# Nanobody substitutions against XisI

The target is the bacterial protein XisI: MDRLDLYRDLIQQVLSEFADWANSSPSQESEMICLFDEKRDHYLVLRARWGEYRCMQGAQIFVRIRNGKIWIEEDWTEDGIVTDLLEAGISEEEIVLGFQPPEMRQLTDFAVI

The starting nanobody, numbered sequentially like the target: QVQLVESGGGLVQAGGSLRLSCAASGNTLLINTKGWYRQTPGSQRELVATISINVVTGAGNTNYVDSVKGRFTISGDNAKNTVYLQMSSLKPEDTAVYYCNLRKTIGIIGRTFDYWGQGTQVTVSS

Computed backbone of the complex, before any changes:
């Protein structure tokens, strides 16, 4: 299996498992919706919930593959998708914490770009 | 959903050998630990051997209970979604039902899930 194809499969499976788990609560006020575009390598879990006066939507998790690396653009989970990526053996050099400003990325072991 | 089918059990004389196989079907991408456990009537199921496989690199680490070290070898074939237990120098004390286990860990939600086979009987006669 090609390396990026493995990354695509891993990202989609982890995000699908998160959404399925999050949607299983009977008292749930929010819905987690997976929106995956493999052609452009955009992987989104959209959180949709009804607020006091209107429906609120936001990115719960947003991951991209850019220039052969995994970019974590948004991750509002407690443990984070990075946990699953590292457990699978993906090197820190292959992961960019895109939610951080570039200068802050230099202080980590993850890739800057 | 992962389904497991064990095979290779049976009756063997002390000092003999058996090879157990566990074939997995379904989506195993997030399975990070595979193992063999055994149980005798009236006792709790005990760990025999585990293998932890890194999905990207294919590297694996093995662990064994002391009573089987040097006699049993766990191995895996990722292409066939199969885990094996090679048992050598078998003793009557090894008589038990042997169970295959696959463990899925989903770090983003902090949860683990265990899948078990139906078990295969190993009987070692003196």
């Amino acid at each position: 299996m090609d390396r990026l194809d493995l990354y695509r499969d891993l990202i989609q499976q982890v995000l699908s498992e998160f959404a399925d788990w999050a949607n299983s609560s009977p008292s749930q006020e929010s819905e987690m919706i997976c929106l995956f575009d493999e052609k452009r390598d955009h992987y989104l879990v959209l959180r949709a919930r009804w607020g006091e006066y209107r429906c609120m939507q936001g990115a719960q998790i947003f991951v991209r593959i850019r220039n052969g690396k995994i970019w974590i653009e948004e991750d509002w989970t407690e443990d984070g998708i990075v946990t699953d990526l590292l457990e699978a053996g993906i090197s820190e050099e292959e992961i960019v914490l895109g939610f951080q400003p570039p200068e802050m990325r230099q202080l980590t072991d993850f890739a800057v770009i | 959903q992962v389904q497991l089918v064990e095979s290779g059990g049976g009756l063997v004389q002390a000092g003999g050998s058996l090879r157990l196989s566990c074939a997995a079907s379904g989506n195993t991408l997030l399975i990070n630990t595979k193992g063999w456990y055994r149980q005798t009537p009236g006792s709790q199921r005990e760990l025999v051997a585990t293998i932890s496989i890194n999905v990207v690199t294919g590297a694996g680490n093995t662990n064994y209970v002391d009573s089987v070290k040097g006699r049993f070898t766990i191995s895996g074939d990722n292409a066939k979604n199969t885990v094996y237990l090679q048992m050598s120098s078998l003793k009557p004390e090894d008589t038990a039902v042997y169970y295959c286990n696959l463990r899925k860990t989903i770090g983003i939600i902090g949860r683990t899930f265990d899948y078990w086979g139906q078990g295969t009987q190993v009987t070692v006669s003196s």

Every structure and binding verdict here comes from computational prediction, not from measurement.

## N54K

The nanobody's N54, in CDR2, only grazes target E87, A88 and G89. Is any binding penalty predicted from N54K? Yes, a large one. The variant has no reliable placement on the target, which such faint contacts do not explain. The starting design remains the baseline.

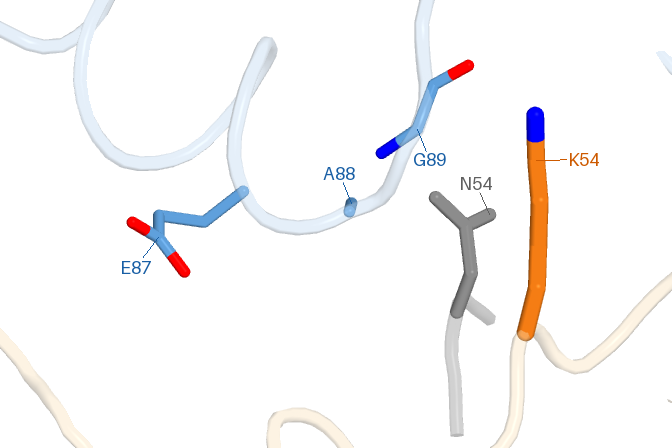
N54K overlaid on the baseline's pose, with the old side chain gray, the new one orange, and target E87, A88 and G89 blue. Each close-up shows one of several predicted models, with close polar atoms joined by dashes; some don't hold up in repeat predictions, and the text doesn't count them.

## L30H

In CDR1, L30 rests against target Q13 and V14. Might the L30H variant be expected to bind more poorly? Yes, much more poorly, and no convincing complex emerges. A polar, flat ring is probably a poor replacement for leucine beside the target's valine.

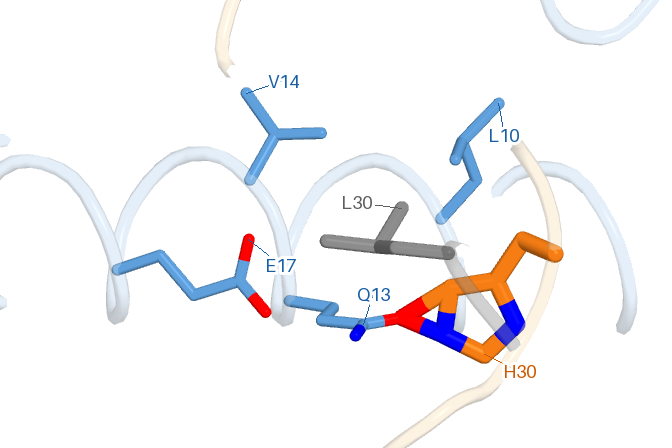
L30H near target L10, Q13, V14 and E17.

## I108A

CDR3's I108 nestles among target V14, F18, T77, G80 and I81, its backbone hydrogen-bonded to D84. Does I108A weaken predicted binding? No, it looks about the same, and the baseline stands.

Alanine retains F18, T77 and the D84 bond. Meanwhile, nanobody G107 gains a backbone bond with target D79, and nanobody V55 trades target L6 for L10 and A88. These adjustments may offset the lost bulk.

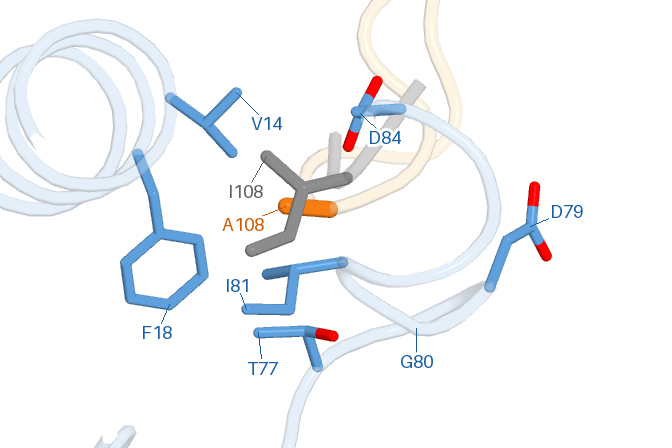
I108A among target V14, F18, T77, G80, I81 and D84.

## V55P

V55, in CDR2, touches target L6 and shares a backbone hydrogen bond with target A88. Is V55P likely to harm binding? Yes, likely very harmful, with no dependable pose. Proline lacks an amide hydrogen and restricts the backbone, either of which could upset that pairing.

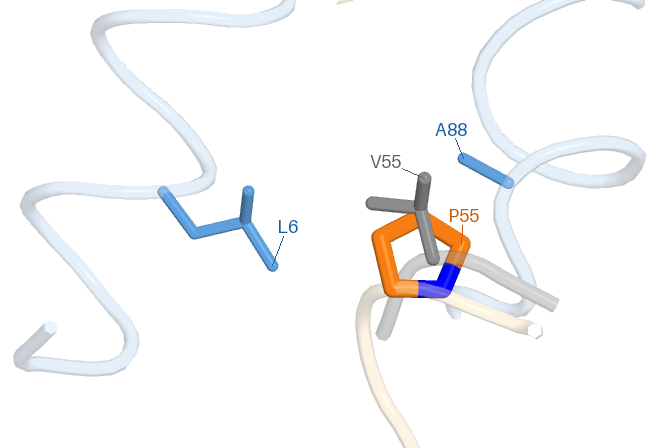
V55P beside target L6 and A88.

## L29A

CDR1's L29 lies along target D9, L10 and Q13. Can you tell me whether L29A is predicted to bind better, worse or the same? Far worse. The model cannot settle on a complex, perhaps because a methyl group covers too little of this helix.

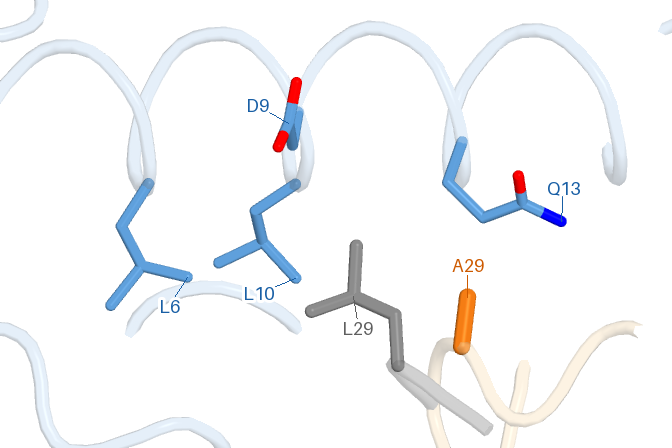
L29A overlaid on the baseline's pose, near target L6, D9, L10 and Q13.

## I106L

I106, in CDR3, leans on target E17. Is there any computed binding penalty from I106L? None; it brings a gain, and this variant becomes the baseline.

Leucine reaches target V14 as well as E17, while nanobody L30 and K104 now also press against E17. Branching one carbon farther from the backbone may let these side chains fit together more snugly.

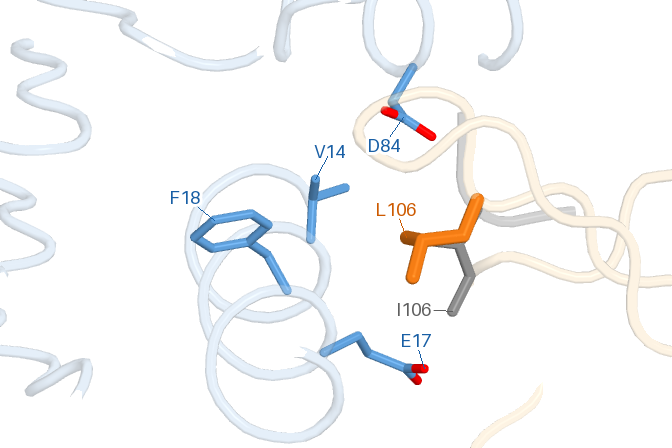
I106L near target V14, E17, F18 and D84.

## L30F

The nanobody's L30 now contacts target Q13, V14 and E17. Should we expect L30F to bind more poorly? Yes, far more poorly, with no trustworthy placement. Phenylalanine is hydrophobic, so greasiness alone seems insufficient; like histidine, its ring may be the wrong shape.

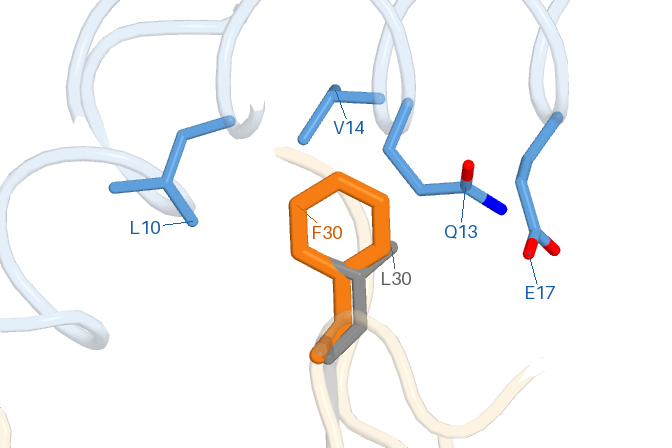
L30F overlaid on the baseline's pose, near target L10, Q13, V14 and E17.

## L30G

L30G removes the side chain that meets target Q13, V14 and E17. Does that weaken modelled binding? Yes, severely, leaving the pose uncertain. Glycine offers no packing and loosens the loop. With both rings also faring badly, the site appears to favor leucine's size and shape.

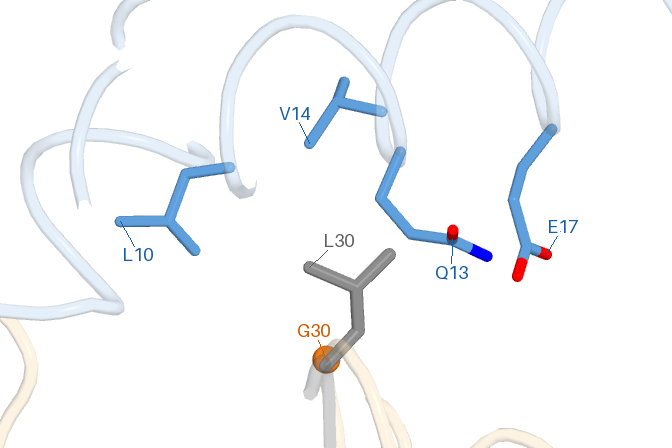
L30G overlaid on the baseline's pose, near target L10, Q13, V14 and E17.

## G107A

CDR3's G107 hydrogen-bonds to target D84 through its backbone. Is G107A likely to be harmful to binding? No, likely beneficial, and it joins I106L in the baseline.

Alanine preserves the bond and touches target T83, while nanobody I109 reaches target E17. The nanobody gives up N32's hydrogen bond to E87, K104's packing on E17 and L106's contact with V14. The added methyl may outweigh these losses by covering surface and steadying the loop.

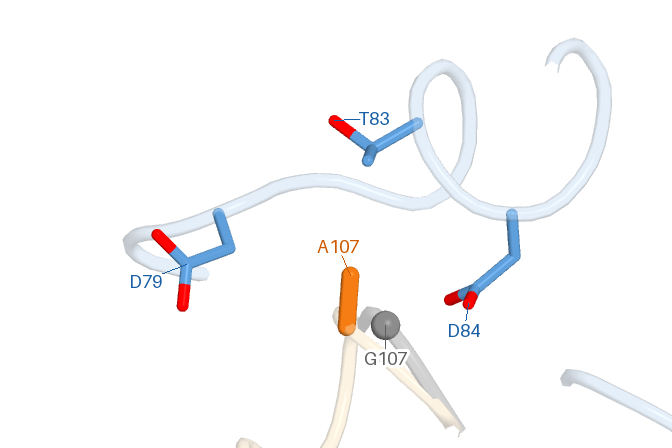
G107A near target D79, T83 and D84.

## V55P on the current baseline

Nanobody V55 now sits against target L10 and A88, still paired with A88's backbone. Is V55P expected to be better, worse or the same for binding here? Much worse. Proline still touches A88, but the hydrogen bond and the L10 contact disappear, supporting the idea that this position needs its backbone amide.

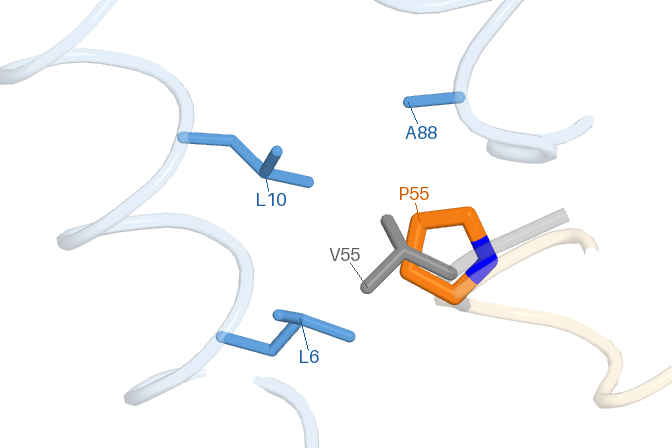
V55P near target L6, L10 and A88.

## L106N

The nanobody's L106 rests on target E17. Do we predict any binding penalty from L106N? Yes, a heavy one, and no credible complex. Asparagine resembles leucine in outline but is polar, suggesting that hydrophobic contact matters here, even beside a glutamate.

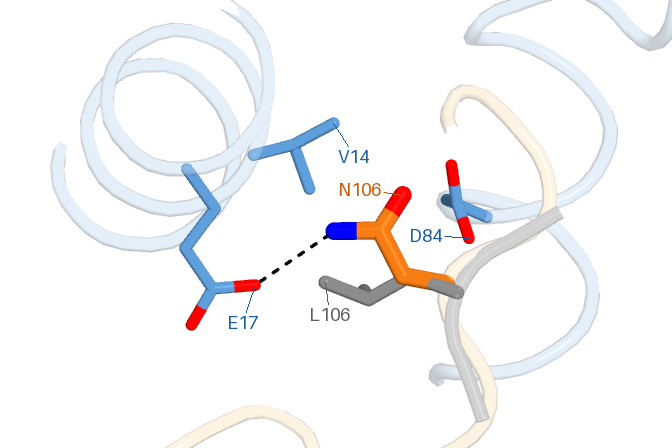
L106N near target V14, E17 and D84.

## L106T

L106T puts a small, hydroxyl-bearing side chain where leucine meets target E17. Might we expect poorer binding? Yes, markedly poorer.

Threonine does hydrogen-bond to E17, but nanobody V55 loses target L10 and nanobody I109 loses E17. A bond that must compete with water apparently cannot replace leucine's packing.

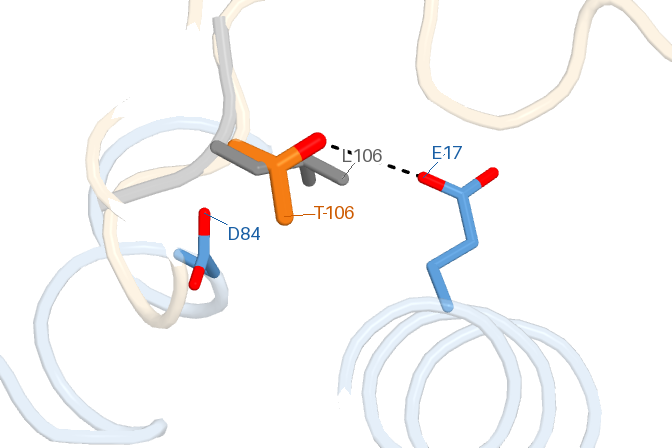
L106T beside target E17 and D84.

## I108V

Nanobody I108 currently touches target V14, F18, T77, I81 and D84, with its backbone bond to D84. Does I108V weaken computed binding? No, binding looks essentially unaffected, and isoleucine stays.

Valine keeps everything except the packing on D84, and nanobody A107 picks up target D79. As with alanine, a smaller side chain seems acceptable while the backbone bond survives.

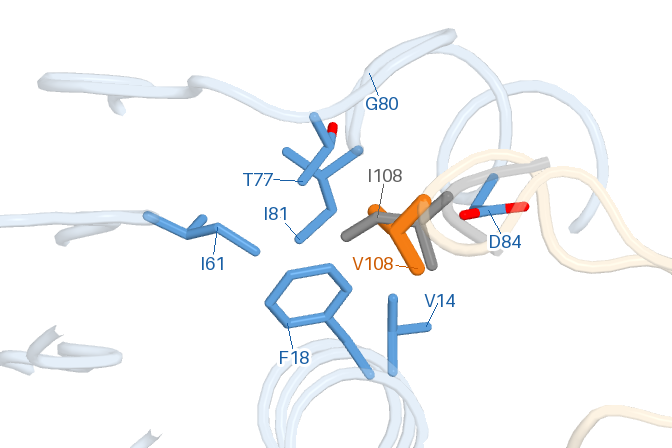
I108V among target V14, F18, T77, I81 and D84.

## K104L

CDR3's K104 forms a salt bridge with target E17. Is K104L likely to hurt binding? Yes, likely by a wide margin. Leucine makes no lasting contact with the target. The lost charge pairing is the probable cause, since a neutral side chain cannot balance E17's carboxylate.

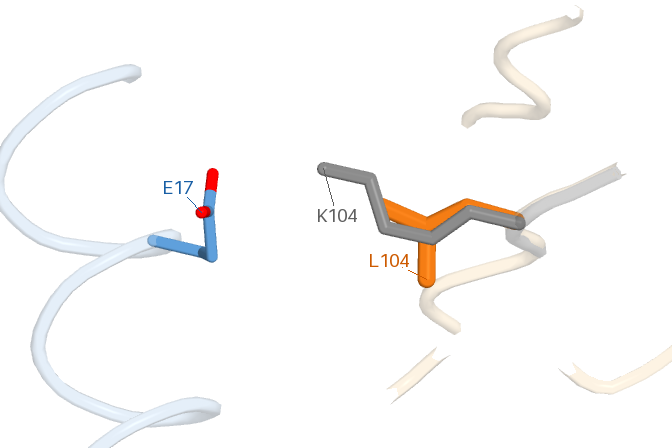
K104L beside target E17.

## N54K on the current baseline

With I106L and G107A in place, nanobody N54 just brushes target A88 and G89. Can you say whether N54K should bind better, worse or the same? It is predicted to bind better, and it enters the baseline.

Lysine hydrogen-bonds to the backbone of target E87 and lies against A88 and G89, while nanobody T57 also gains G89. Its reach plausibly suits this helix end, where carbonyls are exposed. Why the same substitution fared so badly earlier is unclear, though the CDR3 changes may have secured a pose that lysine can exploit.

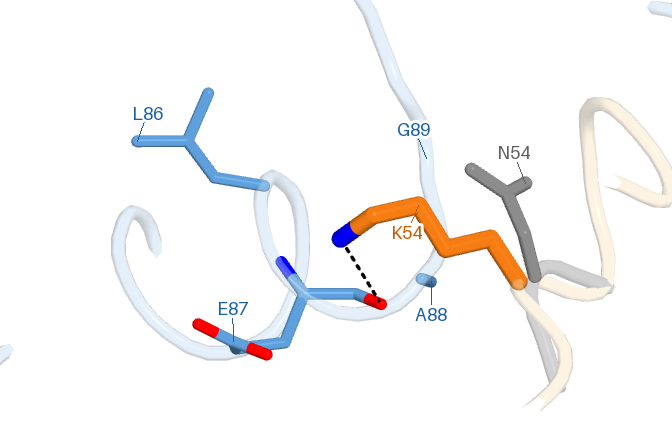
N54K near target L86, E87, A88 and G89.

## V56L

CDR2's V56 contacts target L6, Y7, A88 and G89, and pairs with A88's backbone. Does V56L carry a predicted binding penalty? Yes, a clear one, so valine stays.

Leucine keeps the backbone bond but exchanges target L6 for I90. Nanobody K54 gains a hydrogen bond to target L86's backbone, while nanobody T57 loses G89. The longer side chain may nudge CDR2 into a less comfortable fit.

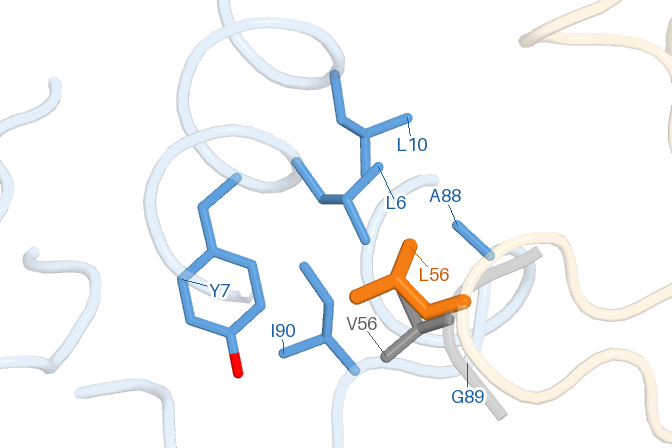
V56L among target L6, Y7, A88, G89 and I90.

## What XisI asks of a binder

The best design overall carries N54K, I106L and G107A, and is predicted to bind far better than the start, with a confidently modelled interface.

Its sequence: QVQLVESGGGLVQAGGSLRLSCAASGNTLLINTKGWYRQTPGSQRELVATISIKVVTGAGNTNYVDSVKGRFTISGDNAKNTVYLQMSSLKPEDTAVYYCNLRKTLAIIGRTFDYWGQGTQVTVSS

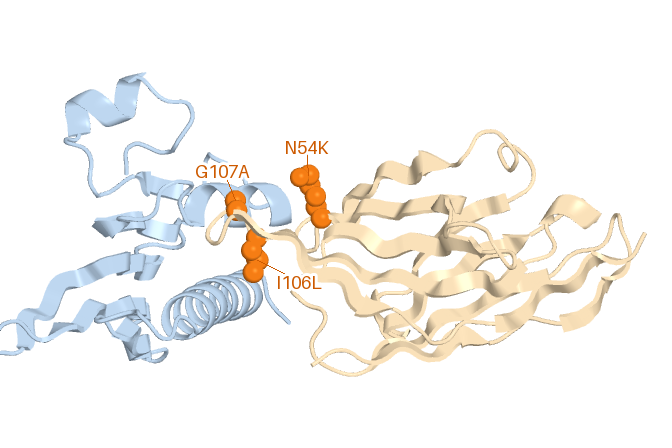
The final complex, with the target pale blue, the nanobody pale orange and the substituted side chains as orange spheres.

Along the target helix from D9 to W21, the predictions favor hydrophobic packing by leucines at nanobody positions 29, 30 and 106, with K104 supplying a positive charge for target E17. Nanobody N27, I109 and R111 also contact this helix but were not varied.

Near target T83 and D84, they favor alanine at nanobody position 107 and backbone hydrogen bonds from both 107 and 108, where isoleucine, valine and alanine perform similarly. Around target A88, they favor valines at nanobody positions 55 and 56 with their backbone pairing intact, and lysine at 54, though only once the CDR3 substitutions are present.

On the nanobody, the predictions argue against trimming 29 or 30, rings at 30, proline at 55, leucine at 56, removing the charge at 104, and small polar side chains at 106.